# Mutational analysis of a nanobody designed against an Acinetobacter DUF3060 protein

The target is a DUF3060 domain-containing protein from Acinetobacter.

Target sequence: MYKNFIPSLLLITVLASPTLYADTEFTRAEIFVNSPDTVASYDCEGRNVTVRGPDSRLTLKGNCPVVNVIAPDCTIHVDAVNKIQISGPKSKVYYKRSLHPSRFVQVKSFGPNSAAYQVR

Starting nanobody (VHH), numbered sequentially along the chain: QVQLQESGGGLVQAGGSLRLSCAASGTIFELVFMGWYRQAPGKEREFVAAIHLGVSTYYADSVKGRFTISRDNAKNTVYLQMNSLKPEDTAVYYCAVVEFDYELNELFDYWGQGTQVTVSS

Predicted structure:
């Protein structure tokens, strides 16, 4: 059973063998990209996105209020975002614009060679 | 909240070895990053080594081939085996752990108090 932000879902503590992943999961509020090596484009439609699949290459279209990249070696392009959180080594997020009126995007990044960049 | 217990630092002659350990305990959601940073006097803290998602390992170029990171899955403990130590490895070594809280939608980083490693020439 996977950790999900669907209300009332049971949080599963993953044992030391975390290599099994489900396909991308869509809820009303969330997109969870779980599989390694995912190459895909998704319309966020106001959903938050959490990337758990290592080595993923994603294009996130539309309004994506929060983007979390907790997997390593990912390259993520996102149209519009308010908050980006990265804990995956070598993971990069490229965002076009802020959803916030102030044009601010909050970025929190950990791990070596991880960063977010604004692009045109 | 995660609590970290570091151990294994000390004084060693160049060419010697040390093994650091860091045990994570407390209320833990998902540990996505466990690793080590170091800070020498007058320098910025720099990345040393990490295990990500419990399986992938990463090393700074300056320690590749000399340092090995490993994890005891049963104990939420990460180890840094440091071989062929050089005076340049002298620093305070900090354990760093990052968890992701799915309910709060937040990353939290936790840091040990540091353990001194001194390599004499």
């Amino acid at each position: 059973m996977y950790k999900n932000f669907i209300p009332s879902l049971l949080l599963i503590t993953v044992l030391a063998s975390p290599t099994l992943y489900a396909d991308t999961e869509f809820t009303r509020a969330e997109i969870f990209v779980n599989s390694p090596d995912t190459v895909a484009s998704y319309d966020c439609e106001g959903r938050n996105v959490t990337v758990r699949g290592p080595d993923s290459r994603l294009t996130l279209k539309g309004n994506c209020p929060v983007v979390n990249v907790i997997a390593p070696d990912c390259t993520i392009h996102v149209d519009a975002v308010n908050k980006i959180q990265i804990s995956g080594p070598k993971s990069k997020v490229y965002y076009k614009r802020s959803l916030h009126p102030s044009r601010f995007v909050q970025v929190k990044s950990f791990g070596p060679n991880s960063a977010a960049y604004q692009v045109r | 909240q995660v609590q970290l217990q570091e151990s294994g630092g000390g004084l060693v002659q160049a060419g010697g070895s040390l093994r650091l350990s860091c045990a994570a305990s407390g209320t833990i959601f998902e540990l996505v990053f466990m690793g080590w940073y170091r800070q020498a006097p007058g320098k910025e803290r720099e990345f040393v080594a990490a295990i990500h998602l419990g399986v992938s390992t990463y090393y700074a170029d300056s320690v590749k081939g000399r340092f090995t990171i490993s994890r005891d899955n049963a104990k939420n403990t990460v180890y840094l085996q440091m071989n062929s130590l050089k005076p340049e490895d002298t620093a305070v070594y900090y354990c760093a752990v990052v968890e992701f809280d799915y309910e709060l939608n937040e990353l939290f980083d936790y840091w040990g108090q540091g353990t001194q490693v001194t390599v004499s020439s």

All structures described here, and all gains, losses and neutral effects on binding, are computed estimates rather than measurements.

## 1. F100L and Y102D

Two aromatic residues in the binder's CDR3 are replaced. Phe100 lies against target Asn68 and Ile70, while Tyr102 contacts target Phe32 and Arg52 and hydrogen-bonds to the latter. Against the parent sequence, here the starting design, the variant is predicted to be far weaker.

Leu100 retains only Ile70, and Asp102 forms a salt bridge with Arg52. Binder Asn105 changes hydrogen-bond partners, and binder Tyr58 loses target Asp73 and Lys90. The new charge pair apparently cannot offset these disturbances, although neither mutation is isolated.

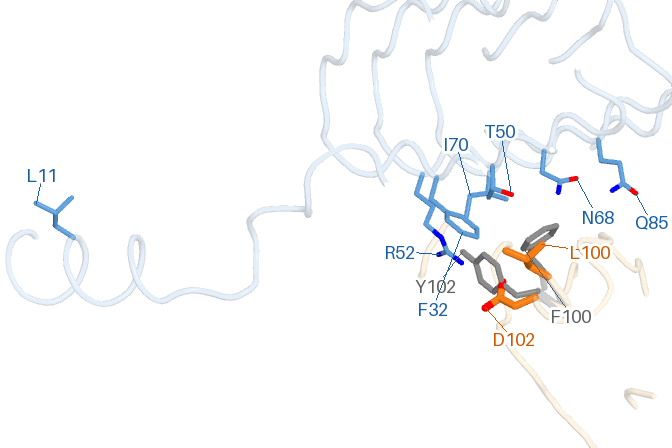
F100L and Y102D near target Phe32, Arg52, Asn68 and Ile70, with old side chains in gray, new ones in orange and target residues in blue. Dashes in these pictures mark polar contacts in a single prediction; only those that persist from model to model count as bonds in the text.

## 2. D109S

Binder Asp109, in CDR3, rests against target Phe110. By the model's reckoning, the D109S variant binds about as well as the parent sequence, which is retained. Serine keeps the same contact, suggesting that it does not depend on a negative charge.

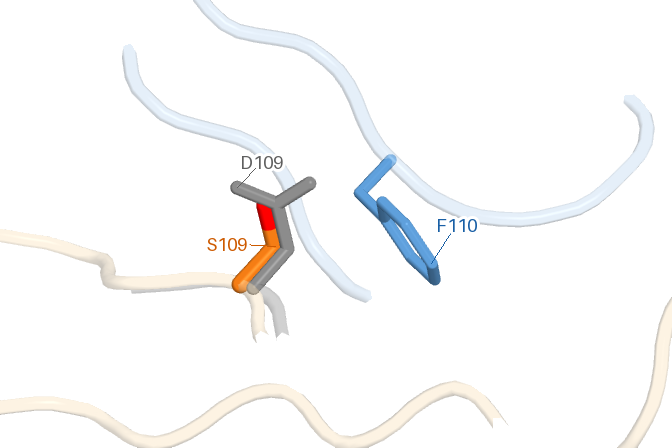
D109S beside target Phe110.

## 3. Y58N

In CDR2, binder Tyr58 hydrogen-bonds to target Asp73 and lies along Pro89 and Lys90. The computed effect of Y58N on binding is negative relative to the parent sequence.

Asn58 keeps only Pro89. Binder His52 also loses target Ile70, Ala71 and Pro72, although binder Leu53 picks up Ile70. The short amide probably cannot span the surface that the tyrosine ring and hydroxyl cover together.

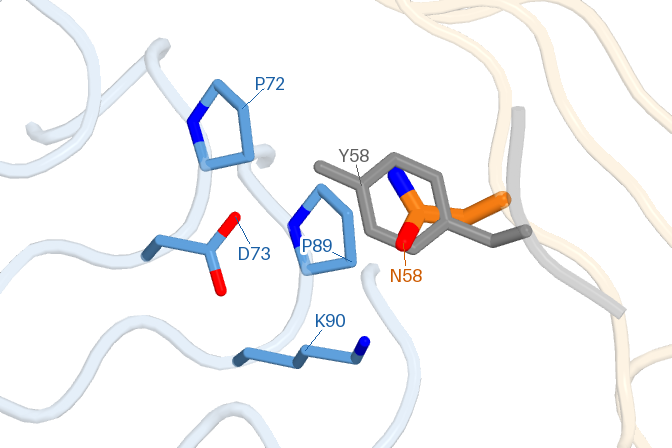
Y58N with target Pro72, Asp73, Pro89 and Lys90.

## 4. Y102P

Proline replaces binder Tyr102, the CDR3 residue that touches target Phe32 and hydrogen-bonds to Arg52. Carrying Y102P, the binder is essentially unchanged in predicted binding, and the parent sequence stays.

Pro102 has no stable target contact, while binder Phe100 gains one with target Thr50. The tyrosine's contacts may contribute little, or a stiffer loop and the added packing may compensate for them.

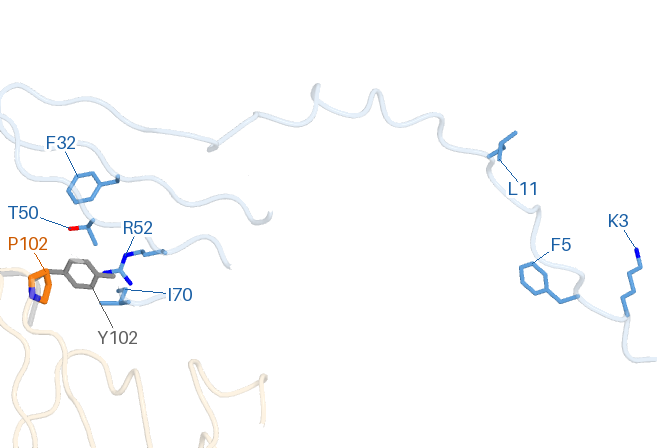
Y102P with target Phe32, Thr50, Arg52 and Ile70.

## 5. V32G

Binder Val32, in CDR1, sits against target Ile70. With V32G, predicted binding worsens relative to the parent sequence. Glycine makes no lasting contact, and binder His52 loses its hydrogen bond to the backbone of target Ser87. Removing the side chain likely uncovers part of the hydrophobic Ile70 and may loosen the loop.

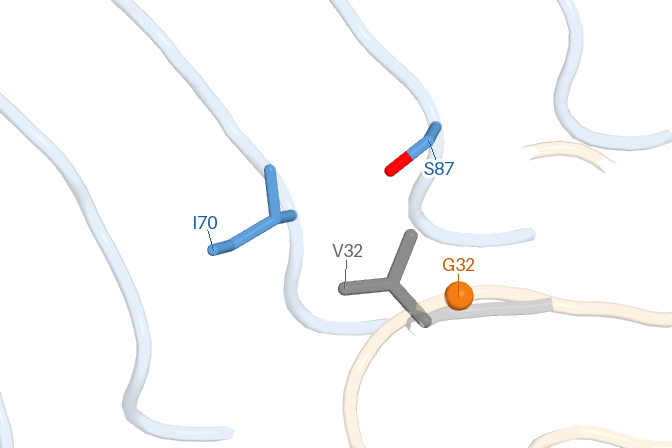
V32G with target Ile70 and Ser87.

## 6. F33L

The ring of binder Phe33, in CDR1, meets target Pro89, Gly111 and Pro112. F33L is modelled as weaker than the parent sequence.

Leu33 touches target Phe110 instead, and binder Tyr37 gains a hydrogen bond to that residue's backbone. Binder His52 and Tyr58 each lose a hydrogen bond. A broad, flat ring probably bridges the two target prolines better than a branched side chain does.

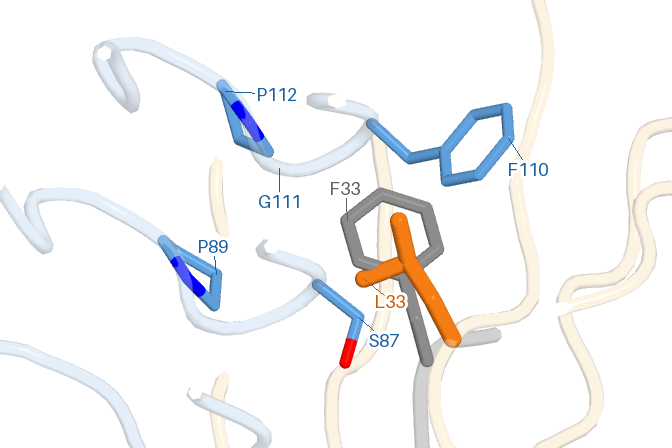
F33L with target Pro89, Phe110, Gly111 and Pro112.

## 7. F29Y and V98L

Binder Phe29, in CDR1, has no persistent target contact, whereas Val98, in CDR3, touches target Phe110. The model rates the double variant a weaker binder than the parent sequence.

Tyr29 remains unengaged, and Leu98 adds target Ser87. However, binder Tyr58 loses target Asp73 and Lys90, and binder Tyr102 loses target Phe32. Extra bulk at position 98 may disturb the fit, but an effect of F29Y cannot be excluded.

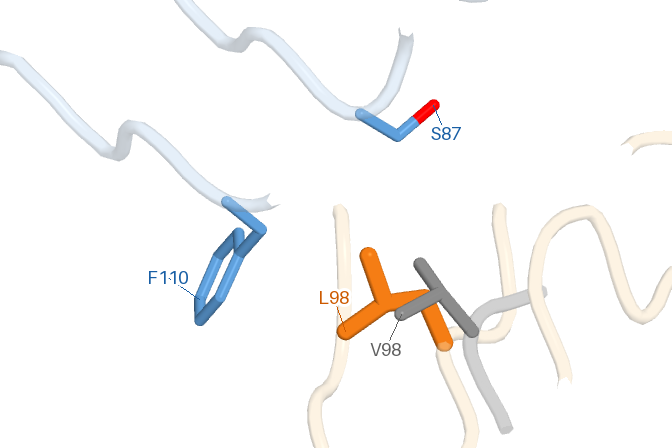
V98L with target Ser87 and Phe110.

## 8. S56R

Binder Ser56, in CDR2, makes no stable contact with the target. Computed against the parent sequence, S56R is positive for binding and is carried forward.

Arg56 lies against target Pro54 and forms salt bridges with Asp55 and Asp73. Its length and positive charge likely recruit an acidic patch beyond the reach of serine, without displacing existing contacts.

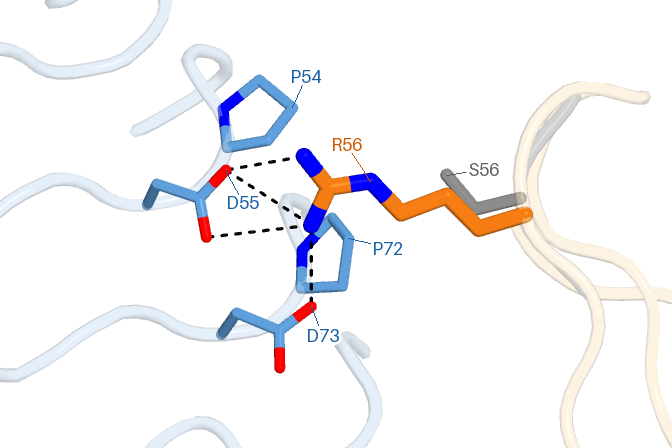
S56R with target Pro54, Asp55, Pro72 and Asp73.

## 9. E106Q

Binder Glu106, in CDR3, forms salt bridges with target Lys83 and Lys108. Carrying E106Q, the binder is predicted to be about level with the parent sequence, and the mutation is not kept.

Gln106 hydrogen-bonds to target Lys83 and Gln85, while binder Asp109 takes over the pairing with Lys108. These replacements plausibly balance the lost charge and some lost packing at binder Phe33 and Tyr102.

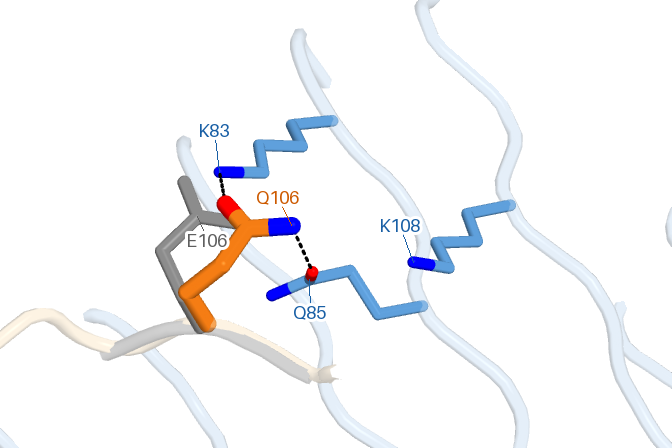
E106Q with target Lys83, Gln85 and Lys108.

## 10. Y102F and L107R

Both mutations lie in CDR3. Binder Tyr102 contacts target Phe32 and Arg52. Binder Leu107 covers target Gln85, Ile86 and Ser87, and its backbone hydrogen-bonds to Gln85 and Lys108. Predicted binding worsens sharply relative to the parent sequence.

Phe102 touches target Arg52 and Ile70. Arg107 contacts Lys108 and bonds to the Ile86 and Lys108 backbones, but the leucine's packing is gone. A positive charge beside Lys108 may be costly, though the two mutations are not separated.

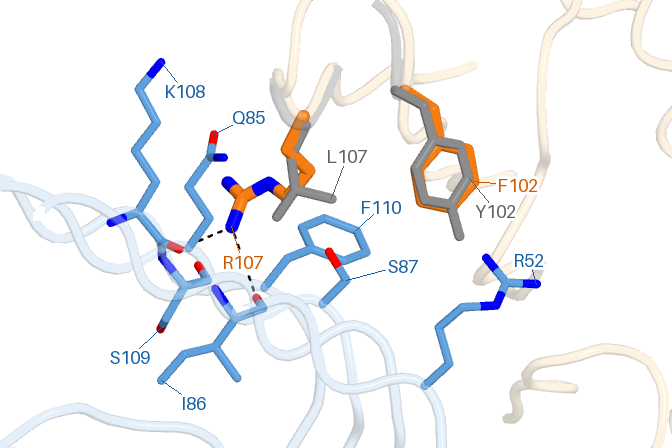
Y102F and L107R with target Arg52, Gln85, Ile86, Ser87 and Lys108.

## 11. A96V and N105S

In CDR3, binder Ala96 only grazes target Phe110, while binder Asn105 hydrogen-bonds to target Asn68 and, through its backbone, to Gln85. Against the parent sequence, this variant is predicted to be weaker.

Val96 has no stable contact, and Ser105 preserves both hydrogen bonds. The contacts do not explain the decline.

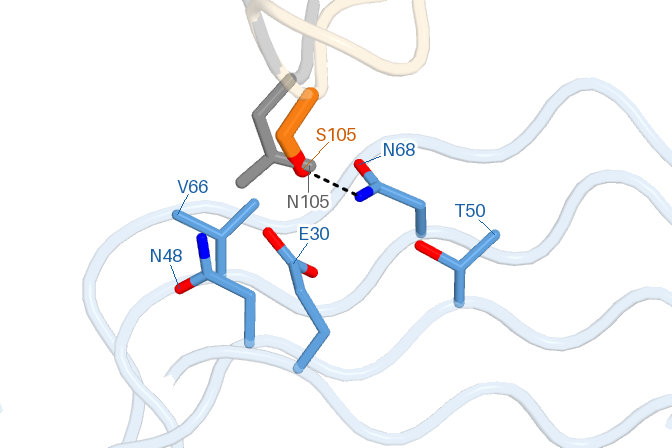
N105S with target Asn48, Thr50, Val66 and Asn68, the old binder superimposed on the new pose.

## 12. V98F

Phenylalanine replaces binder Val98, the CDR3 neighbour of target Phe110. By the model's estimate, V98F gives a much weaker binder than the parent sequence.

Phe98 reaches target Ser87 as well as Phe110, and the pose shifts. New contacts form elsewhere, but binder Phe33 loses target Gly111 and Pro112, and binder His52 loses its bond to the target Ile70 backbone. Together with the Leu98 variant, this suggests there is little room beyond valine.

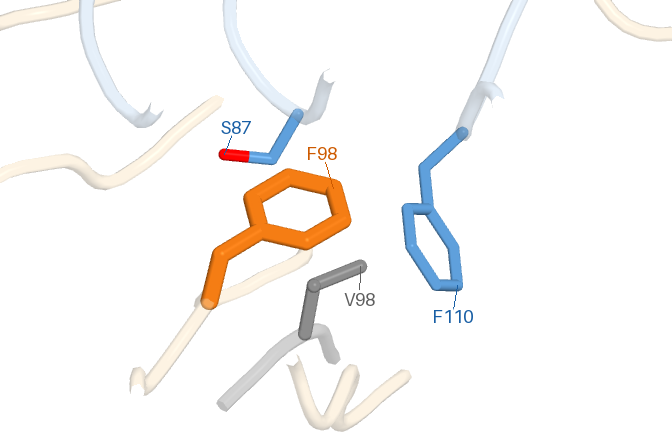
V98F with target Ser87 and Phe110.

## 13. F33P and F100L

In the current parent sequence, binder Phe33 (CDR1) spans target Pro89, Phe110, Gly111 and Pro112, and binder Phe100 (CDR3) covers target Asn68 and Ile70. The computed outcome of mutating both is strongly negative for binding.

Pro33 merely brushes Ile70, whereas Leu100 keeps both partners. Loss of the ring at position 33 is a likely contributor, given F33L, but proline may also distort CDR1, and F100L may add a cost of its own.

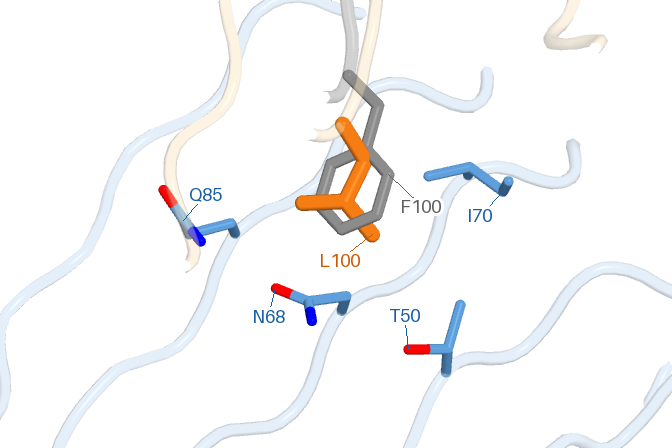
F100L with target Thr50, Asn68, Ile70 and Gln85.

## 14. E30D and Y58Q

Binder Glu30, in CDR1, has no lasting target contact. Binder Tyr58, in CDR2, lies against target Pro72, Pro89 and Lys90 and hydrogen-bonds to Asp73. Carrying both mutations, the binder is impaired in predicted binding relative to the parent sequence.

Asp30 stays unengaged. Gln58 keeps the hydrogen bond and Pro89 but loses Pro72 and Lys90. The hydrogen bond therefore seems insufficient without the ring, although E30D is not tested alone.

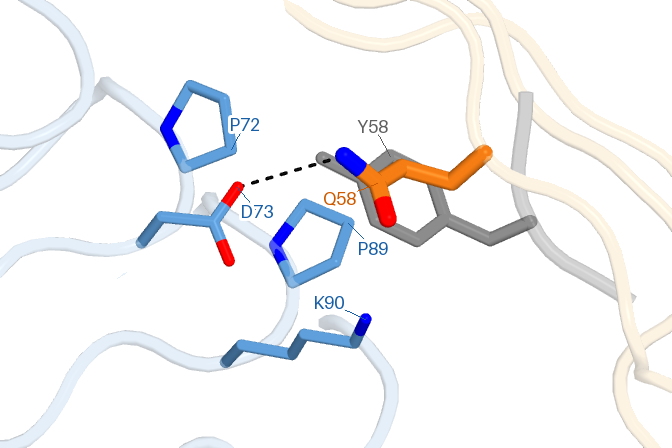
Y58Q with target Pro72, Asp73, Pro89 and Lys90.

## 15. H52F and D109E

Binder His52, in CDR2, hydrogen-bonds to the backbone of target Ile70 and touches Ala71, Pro72 and Pro89. Binder Asp109, in CDR3, rests on target Phe110. Predicted binding improves, and both mutations join S56R in the parent sequence.

Phe52 gives up the hydrogen bond and settles against target Pro54, Ala71 and Pro72. Glu109 keeps Phe110, and binder Val32 gains target Ser87. A nonpolar ring plausibly suits this proline-rich patch, but the gain cannot be assigned to either mutation alone.

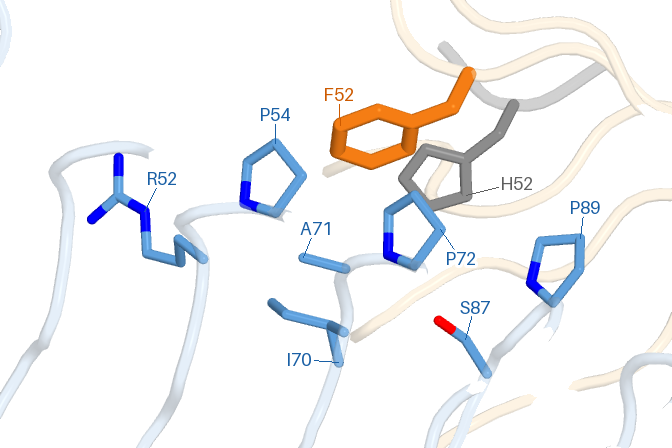
H52F with target Pro54, Ile70, Ala71, Pro72 and Pro89.

## 16. Y58R

Binder Tyr58, in CDR2, now contacts target Pro72, Asp73, Pro89 and Lys90, with a hydrogen bond to Asp73. Compared with the parent sequence, Y58R is modelled as far weaker.

Arg58 keeps Pro72 and forms salt bridges with target Asp55 and Asp73, but leaves Pro89 and Lys90. Among other rearrangements, binder Phe33 loses target Pro89 and Pro112. Binder Arg56 already pairs with both aspartates in the parent sequence, so a second arginine probably adds little while sacrificing aromatic packing.

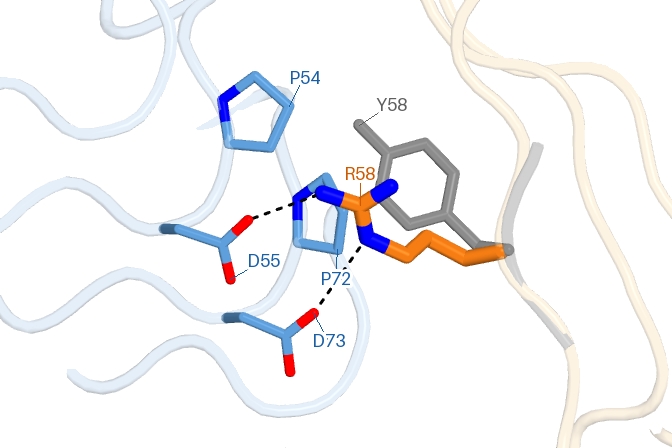
Y58R with target Pro54, Asp55, Pro72 and Asp73, the old binder superimposed on the new pose.

## 17. Y102V and E106D

In CDR3, binder Tyr102 touches target Phe32, and binder Glu106 pairs with target Lys83 and Lys108. The model judges this variant a weaker binder than the parent sequence.

Val102 keeps Phe32, but Asp106 reaches only Lys108. Binder Val32, Phe33 and Phe52 each lose a contact, while gains include a salt bridge from binder Glu30 to target Arg52. The shorter acid may not span both lysines, though Y102V could also contribute.

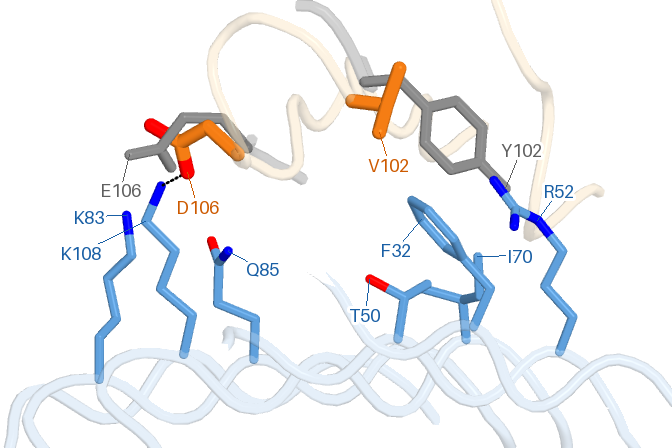
Y102V and E106D with target Phe32, Arg52, Lys83 and Lys108.

## Final design and target preferences

The best design carries H52F, S56R and D109E. It is predicted to bind far better than the starting design, and its interface is modelled with confidence.

Final sequence: QVQLQESGGGLVQAGGSLRLSCAASGTIFELVFMGWYRQAPGKEREFVAAIFLGVRTYYADSVKGRFTISRDNAKNTVYLQMNSLKPEDTAVYYCAVVEFDYELNELFEYWGQGTQVTVSS

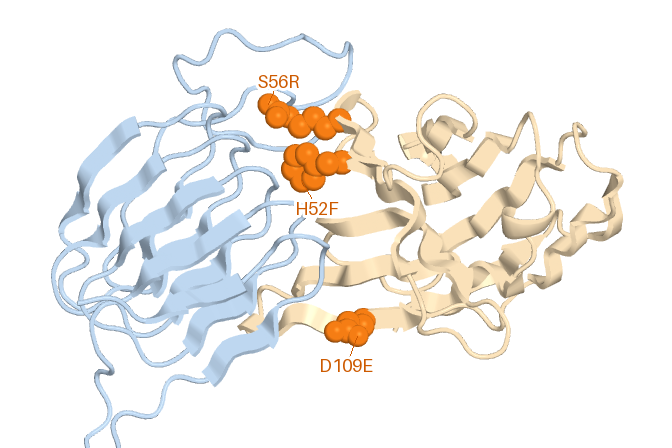
The final complex, with the target in pale blue, the binder in pale orange and side chains that differ from the start as orange spheres.

The predictions favor aromatic side chains against the target's proline-rich loops. Binder Phe33 and Tyr58 have the clearest support, while Phe52 is favored in combination with Glu109. They also favor a long, positive side chain at binder position 56, within reach of target Asp55 and Asp73, and compact hydrophobic residues at positions 32 and 98, facing target Ile70 and Phe110 respectively.

In CDR3, the predictions support keeping binder Phe100, Asn105 and Leu107 along the target's strands, although this evidence comes only from paired mutations. Position 106 accepts glutamate or glutamine, both long enough to reach target Lys83. Position 102 tolerates proline, and position 109 tolerates serine.

The changes to avoid, on these predictions, are removing the rings at binder positions 33 and 58, stripping the side chain from position 32 and enlarging position 98. A new salt bridge appears most useful where it extends the interface and leaves existing packing intact.